Mutating a helical minibinder against a phasin domain

The target was a phasin domain-containing protein from Alphaproteobacteria, and the binder was an 86-residue minibinder.

Target sequence: MSQTPSFEIPPQIRELAERNVEQARNAYAQFMDAMTKAAGMWTSAVPQTEMTSGFKSVQERAVRFAKQNAEAGFEMASEIAAAKDLKDILAIQARYAQTQMQTYALQAQELARLMAEATQSMTPKG

Starting design: NPGLTPGESFYEMARRWLLPFEEIHLTFLYKEFDRIYRNLIKAAEELVDEDPGSDDLKELLRFIRRALRDNRAGHRAMKIFIANAN

The predicted pose of the binder on its target:
């Protein structure tokens, strides 16, 4: 065990990763702002009724899931940047990939459930 | 593309916009990480070319290539999960 070498990520790679993650964070923020504004435009053109409140709830949940997903990805990038060797980096990435697939499956099921409730004539809790 | 098209009910408009939103934003995230990994692969390849005897740099390159592959597989799996939920 005393013979396991330590390998630090080259500064060139770490700095490039940090710049590209920051670019991705900014691009995602702009993307989400555009999507939220577009959704707001159509919801403001439709009268607020019991029927439209269910669809607004689906929209709000979808936006919240999107923000959670982006933050999880950027948090994974931060953990990798702080990692001390490749074994830790591999573990961080593998855990993120597995956890996020479970999260995405649950999010899709929840959005489908909320949309089904919104399409009923009755007003389900949003 | 918000707004009604001729003959479209509010329900049909809402389904057209809201149901694909989850897939659209996740696709954006998967493609941003795809770009990041591709840029890192290119940089790591240059470092390996400059020091071909470094097993550590080759292992780093192998890791980044695996991360790209896994990201693309996750994107495909995500599309399946969303399609099955709808």
């Amino acid at each position: 065990m005393s013979q396991t070498p330590s390998f630090e990520i080259p500064p060139q790679i770490r700095e490039l990763a940090e710049r590209n993650v920051e670019q991705a964070r900014n691009a995602y923020a702009q993307f989400m702002d555009a999507m939220t504004k577009a959704a707001g435009m159509w919801t403001s053109a439709v009268p607020q009724t019991e029927m439209t409140s269910g669809f607004k709830s689906v929209q709000e949940r979808a936006v919240r899931f999107a923000k959670q997903n982006a933050e999880a990805g950027f948090e994974m990038a931060s953990e990798i940047a702080a990692a001390k060797d490749l074994k830790d980096i591999l573990a961080i990435q593998a855990r993120y990939a597995q956890t996020q697939m479970q999260t995405y499956a649950l999010q899709a099921q929840e959005l489908a459930r909320l949309m089904a409730e919104a399409t009923q004539s009755m007003t389900p809790k949003g | 593309n918000p707004g009604l098209t001729p003959g479209e009910s509010f329900y049909e408009m809402a389904r057209r916009w809201l149901l694909p939103f989850e897939e659209i934003h996740l696709t954006f995230l998967y493609k941003e990480f795809d770009r990041i990994y591709r840029n890192l692969i290119k940089a790591a390849e240059e470092l390996v070319d400059e020091d071909p005897g470094s097993d550590d740099l080759k292992e780093l390159l192998r890791f980044i290539r695996r991360a790209l592959r896994d990201n693309r597989a996750g994107h495909r799996a995500m599309k399946i999960f969303i399609a099955n939920a709808n």

All structures and changes in binding described here came from computation, and none was checked by experiment.

The binder's long first helix lay along the largely helical target and supplied most of the interface. Its Phe10, Trp17 and Phe21 met a hydrophobic stretch including the target's Met35, Trp42 and Phe55. Further along, binder Phe28 and Leu29 flanked target Tyr28, while binder Arg35 and Asn39 hydrogen-bonded to target Asn20. From the second helix, Asp56 and Leu60 reached the target's N-terminal loop. Each round mutated the working design, the best found up to that point, and was compared with it.

1. With aspartate in place of the binder's Tyr11, predicted affinity fell. The tyrosine had rested against the target's Phe55 and Thr119. Aspartate hydrogen-bonded to Thr119 but no longer reached Phe55, and binder Phe10 lost target Trp42. In this pose, the new bond and a few contacts gained elsewhere apparently could not repay the lost aromatic packing. The mutation was dropped.

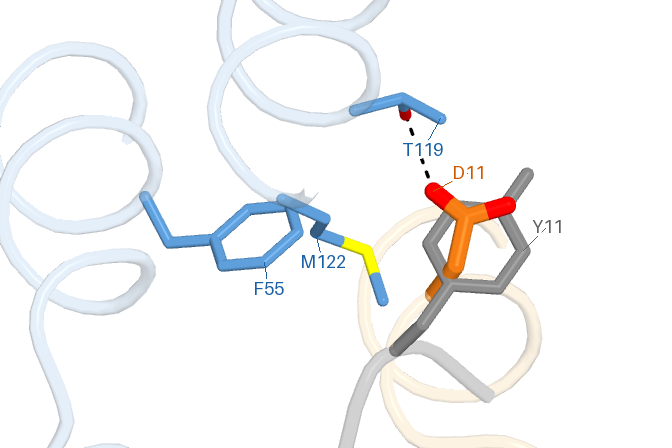
Aspartate in place of Tyr11, with the old side chain gray, the new one orange and the target's Phe55, Thr119 and Met122 blue. These views use one predicted model apiece and draw its polar contacts as dashes; the text goes by what most predictions agree on, which may be fewer bonds.

2. Proline in place of Ala14, threonine in place of Phe21 and phenylalanine in place of Leu40 made the binder far less likely to bind, by the model. No reliable complex emerged, and the set was discarded. Proline tends to break helices, and threonine could hardly fill the space Phe21 had occupied among the target's Met32, Met35, Ala62 and Ala66. Phenylalanine might also have crowded target Leu16 and Ala17. Any of these could have contributed.

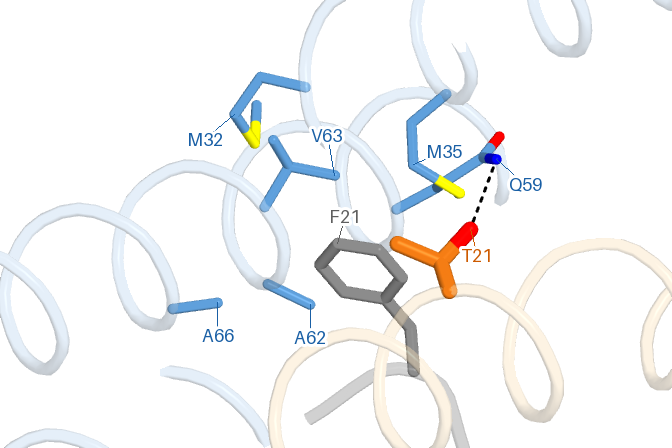
Threonine in place of Phe21, with target residues including Met32, Met35, Ala62 and Ala66.

3. Asparagine in place of the binder's Asp56 was predicted to be beneficial. Both side chains touched the target's Phe7, where a neutral amide may be easier to bury than a charge. The binder also settled differently: its His25 gained a hydrogen bond to target Tyr28 and contact with Met32, while its Phe10 left target Trp42 and Val46, and its Tyr11 left Thr119. The benefit may therefore have arisen far from the mutation. This became the working design.

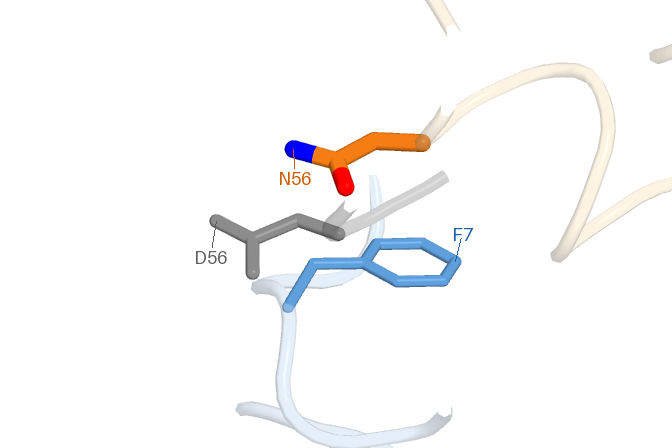
Asparagine in place of Asp56, beside the target's Phe7.

4. Isoleucine in place of the binder's Ala43 was predicted to be neutral. Alanine had only grazed the target's Ile13 and Leu16, whereas isoleucine lay against Gln12 and Leu16. Binder Leu60 traded target Phe7 for Ile9, and binder Leu29 lost Phe74, so gains and losses may have cancelled. Ala43 stayed.

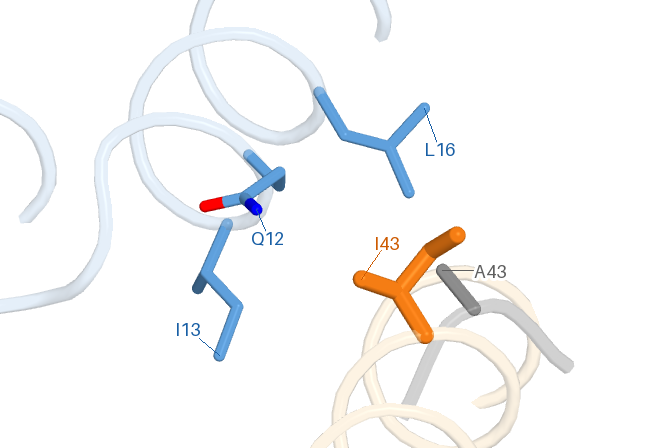
Isoleucine in place of Ala43, with the target's Gln12, Ile13 and Leu16.

5. The binder next received alanine in place of Ile24, glutamine in place of Glu32 and isoleucine in place of His75. Predicted affinity hardly moved. Position 24 kept the target's Met35 but lost Phe31 and Trp42, glutamine met target Ala24 as glutamate had, and position 75 remained off the interface. Binder Arg35 also lost its hydrogen bond to target Asn20. These contacts seemed dispensable, but the set was not kept.

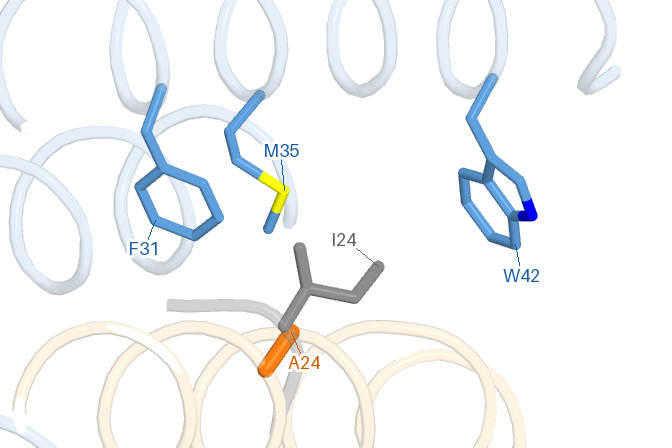
Alanine in place of Ile24, with the target's Phe31, Met35 and Trp42.

6. Aspartate in place of Glu12, valine in place of Ile24 and leucine in place of Phe63 were together predicted to be harmless. Binder position 12 made no lasting contact either way. Valine retained the target's Phe31 and Met35 without Trp42, and leucine retained Leu86 without Ile89. Smaller hydrophobic side chains appeared adequate at both sites, though the working design stayed as it was.

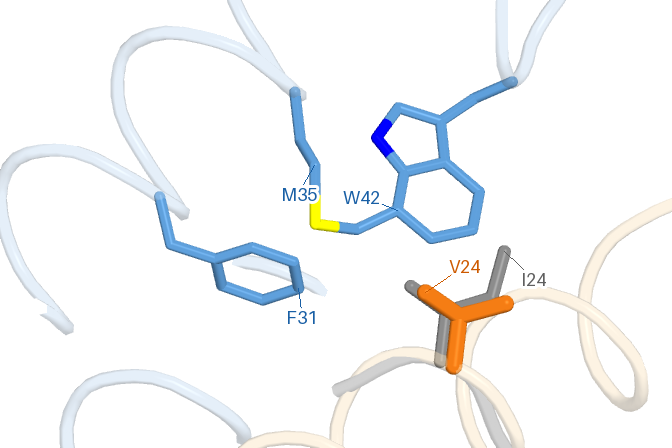
Valine in place of Ile24, with the target's Phe31, Met35 and Trp42.

7. Predicted affinity fell steeply with isoleucine in place of Phe21, alanine in place of Asn56 and isoleucine in place of Glu59. The binder's Phe21 had spanned the target's Met32, Met35, Ala62, Val63 and Ala66, of which isoleucine reached only Ala62. Ala56 let go of target Phe7, Ile59 merely brushed Leu86, and the binder moved, parting its Trp17 from target Trp42. Losing the ring was a plausible cause, though not an isolated one. The set was rejected.

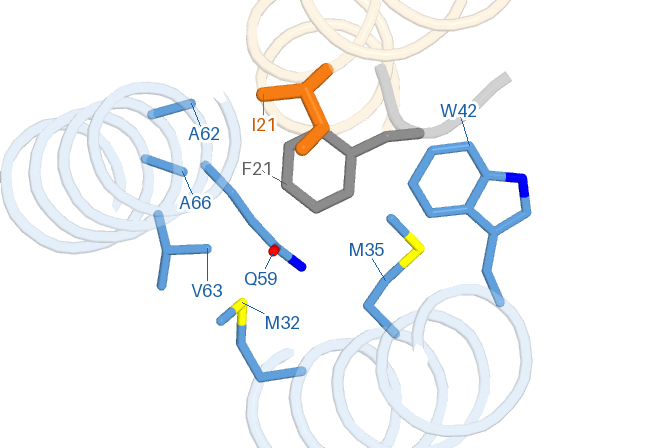
Isoleucine in place of Phe21, with target residues including Met32, Met35, Ala62, Val63 and Ala66.

8. With aspartate in place of Tyr11, methionine in place of Ala14 and glutamate in place of Ala67, the binder was more likely to bind, by the model. Glu67 formed a new hydrogen bond to the target's Gln93, and Met14 lightly touched Met115, although binder Phe21 lost target Ala62. Unlike in round 1, Tyr11 had no stable contact to give up, which may explain why aspartate was now accommodated. No single mutation could be credited, and all three entered the working design.

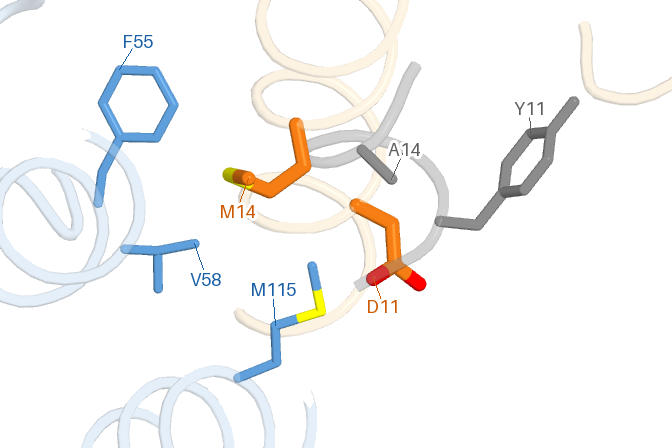
Methionine in place of Ala14 and aspartate in place of Tyr11, with the target's Phe55, Val58 and Met115.

9. Isoleucine in place of the binder's Leu40 left predicted affinity about level. Leucine had touched the target's Leu16 and Ala17, and its isomer held only Ala17. The site seemed to accept either aliphatic shape, and Leu40 was retained.

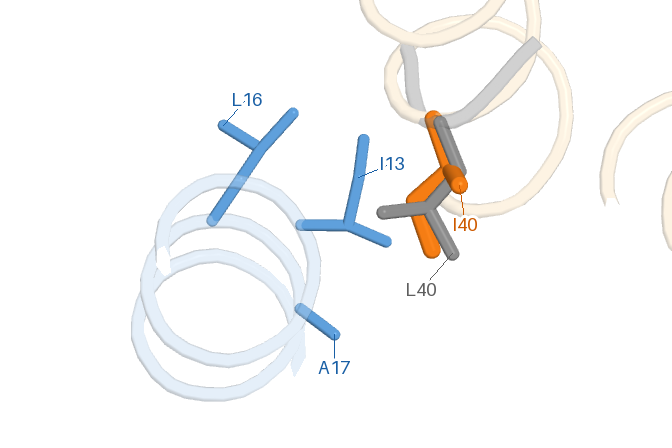
Isoleucine in place of Leu40, with the target's Ile13, Leu16 and Ala17.

10. Tryptophan in place of the binder's Phe10 was predicted to be neutral. The larger ring kept the target's Met115 and added Phe55 and Val58. The contacts did not explain why broader hydrophobic coverage brought no gain. Phe10 remained.

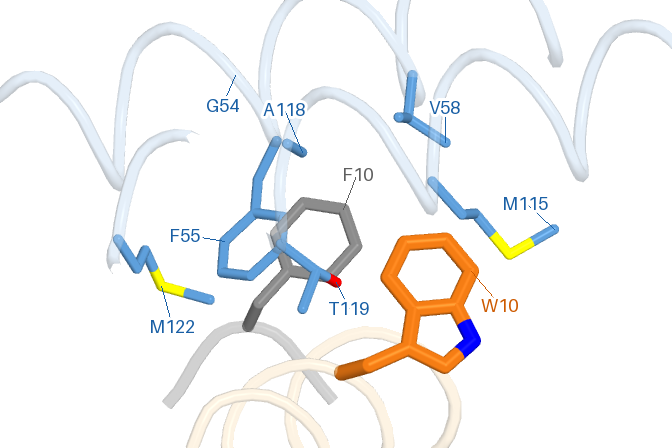
Tryptophan in place of Phe10, with target residues including Phe55, Val58 and Met115.

11. Lysine in place of the binder's Pro6 made the design neither more nor less likely to bind, by the model. Proline had skimmed the target's Met122, and lysine found no regular partner. Binder Phe10 slid from target Met115 to Met122, suggesting a loosely held end of the helix. The mutation was not adopted.

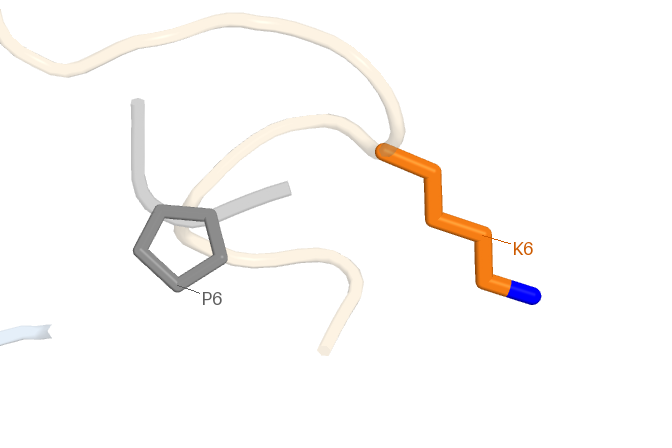
Lysine in place of Pro6, with the old binder laid onto the new pose and no target residue near enough to draw.

12. Glutamine in place of Asn1, glycine in place of Ala44 and serine in place of Leu60 were predicted to be strongly deleterious. The binder's Leu60 had nestled among the target's Phe7, Ile9, Pro10 and Ile13, whereas the small, polar serine made only faint contact with the loop. Gly44 grazed target Ile13 as alanine had, and position 1 stayed clear. The binder repositioned, and its His25 lost the bond to target Tyr28. Emptying the leucine's site probably mattered, but glycine may also have weakened the helix. None was kept.

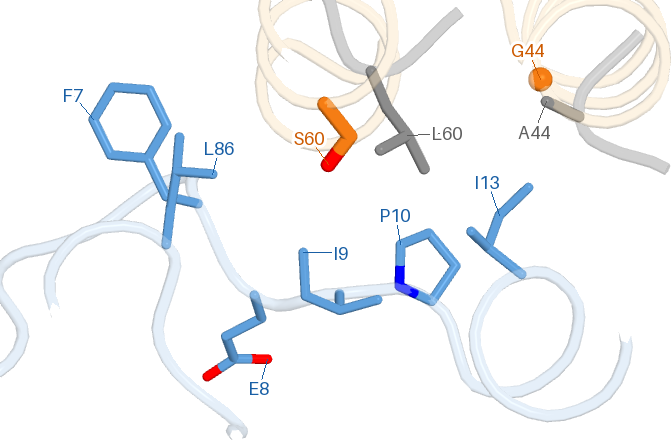
Serine in place of Leu60 and glycine in place of Ala44, with target residues including Phe7, Ile9, Pro10 and Ile13.

13. Valine in place of the binder's Ala44 produced no clear change in predicted affinity. It pressed more fully against the target's Ile13, but binder Leu60 lost that same residue. One contact seemingly replaced another, and Ala44 stayed.

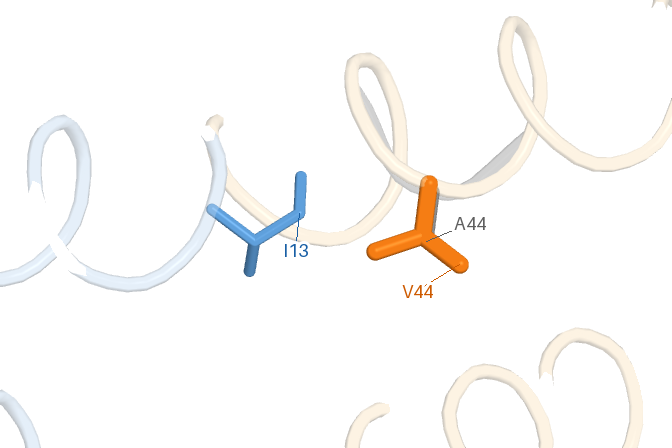
Valine in place of Ala44, beside the target's Ile13.

14. Methionine in place of the binder's Leu29 was predicted to be harmless. The flexible, similarly sized side chain met the same target residues, Tyr28, Ala70 and Phe74, and binder Phe21 regained target Ala62. With hydrophobic packing preserved and no evident advantage, Leu29 was kept.

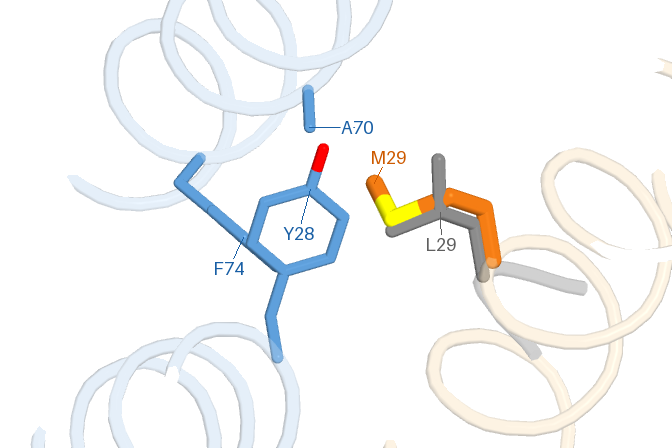
Methionine in place of Leu29, with the target's Tyr28, Ala70 and Phe74.

15. With asparagine in place of the binder's Glu67, predicted affinity held steady. The shorter, uncharged side chain still hydrogen-bonded to the target's Gln93, suggesting that this contact needed a polar group but not a negative charge. Glu67 was carried forward.

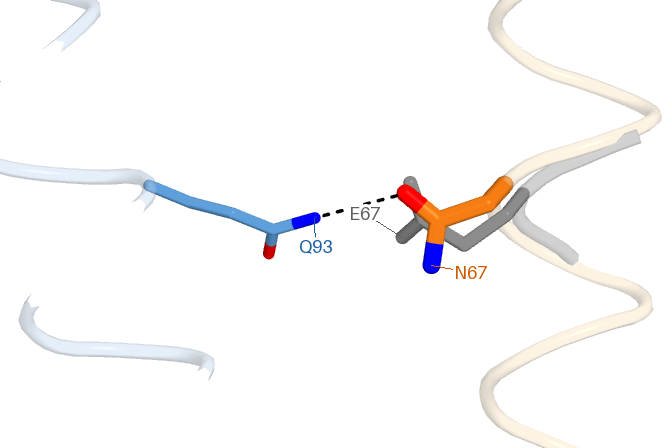
Asparagine in place of Glu67, beside the target's Gln93.

16. Arginine in place of Trp17, glutamate in place of Arg35 and histidine in place of Leu60 were predicted to be very harmful. The model found no dependable arrangement for the complex, and the set was abandoned. The binder's Trp17 had lain among the target's Trp42, Phe55, Gln59, Ala62 and Val63, a mostly nonpolar site poorly suited to arginine. Histidine likewise brought polarity to Leu60's hydrophobic site, and the charge reversal removed an arginine that had bonded to target Asn20.

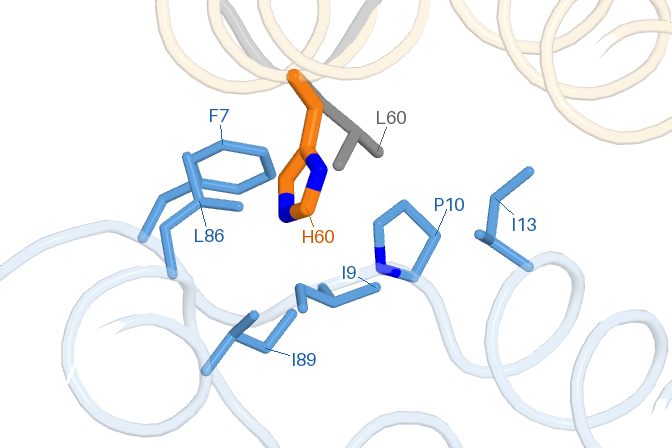
Histidine in place of Leu60, laid onto the earlier design's pose, with target residues including Phe7, Ile9, Pro10 and Ile13.

17. On its own, glutamate in place of the binder's Arg35 was predicted to be neutral. The hydrogen bond to the target's Asn20 vanished with nothing replacing it, at little apparent cost. This pointed to position 17, position 60 or both as the source of the previous round's loss. Arg35 was retained.

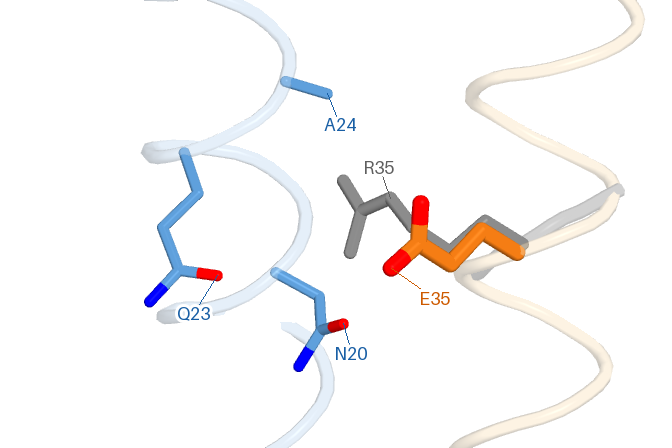
Glutamate in place of Arg35, with the target's Asn20, Gln23 and Ala24.

The best design was that of round 8, carrying Asp11, Met14, Asn56 and Glu67. Its modelled interface was confident, and its predicted affinity was far above that of the start.

Final design: NPGLTPGESFDEMMRRWLLPFEEIHLTFLYKEFDRIYRNLIKAAEELVDEDPGSDNLKELLRFIRRELRDNRAGHRAMKIFIANAN

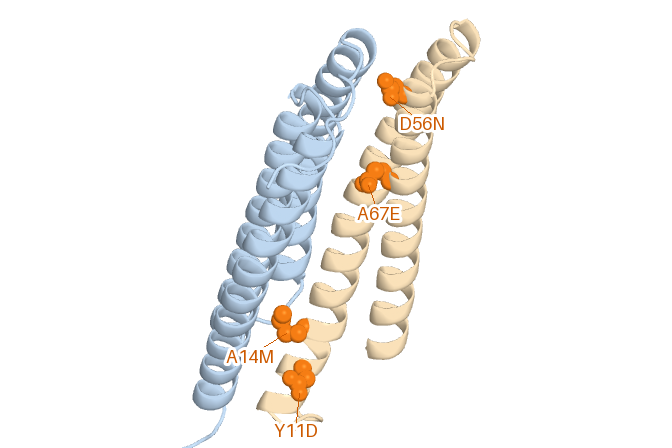
The final complex, with the target pale blue, the binder pale orange and the side chains that differ from the start as orange spheres.

The predictions favored a long hydrophobic face with large side chains at three binder positions: Trp17 near the target's Trp42 and Phe55, Phe21 against Met35, Val63 and Ala66, and Leu60 against the N-terminal loop and Ile13. Every variant that made one of these smaller or more polar lost heavily in predicted affinity, although each carried other mutations too. Between them, binder His25, Phe28 and Leu29 surrounded target Tyr28, and methionine served as well as leucine at 29.

Among polar positions, the predictions favored asparagine over aspartate at binder position 56, beside target Phe7. Either glutamate or asparagine at 67 could bond to target Gln93, while the bond from binder Arg35 to target Asn20 appeared optional. Smaller hydrophobic residues were tolerated at binder positions 24 and 63, and extra bulk at 10, 43 or 44 brought no predicted gain. The changes to avoid were shrinking the three apparent anchors, putting polar groups in their sites, removing an aromatic ring while it still engaged the target and, less certainly, placing proline or glycine within the first helix.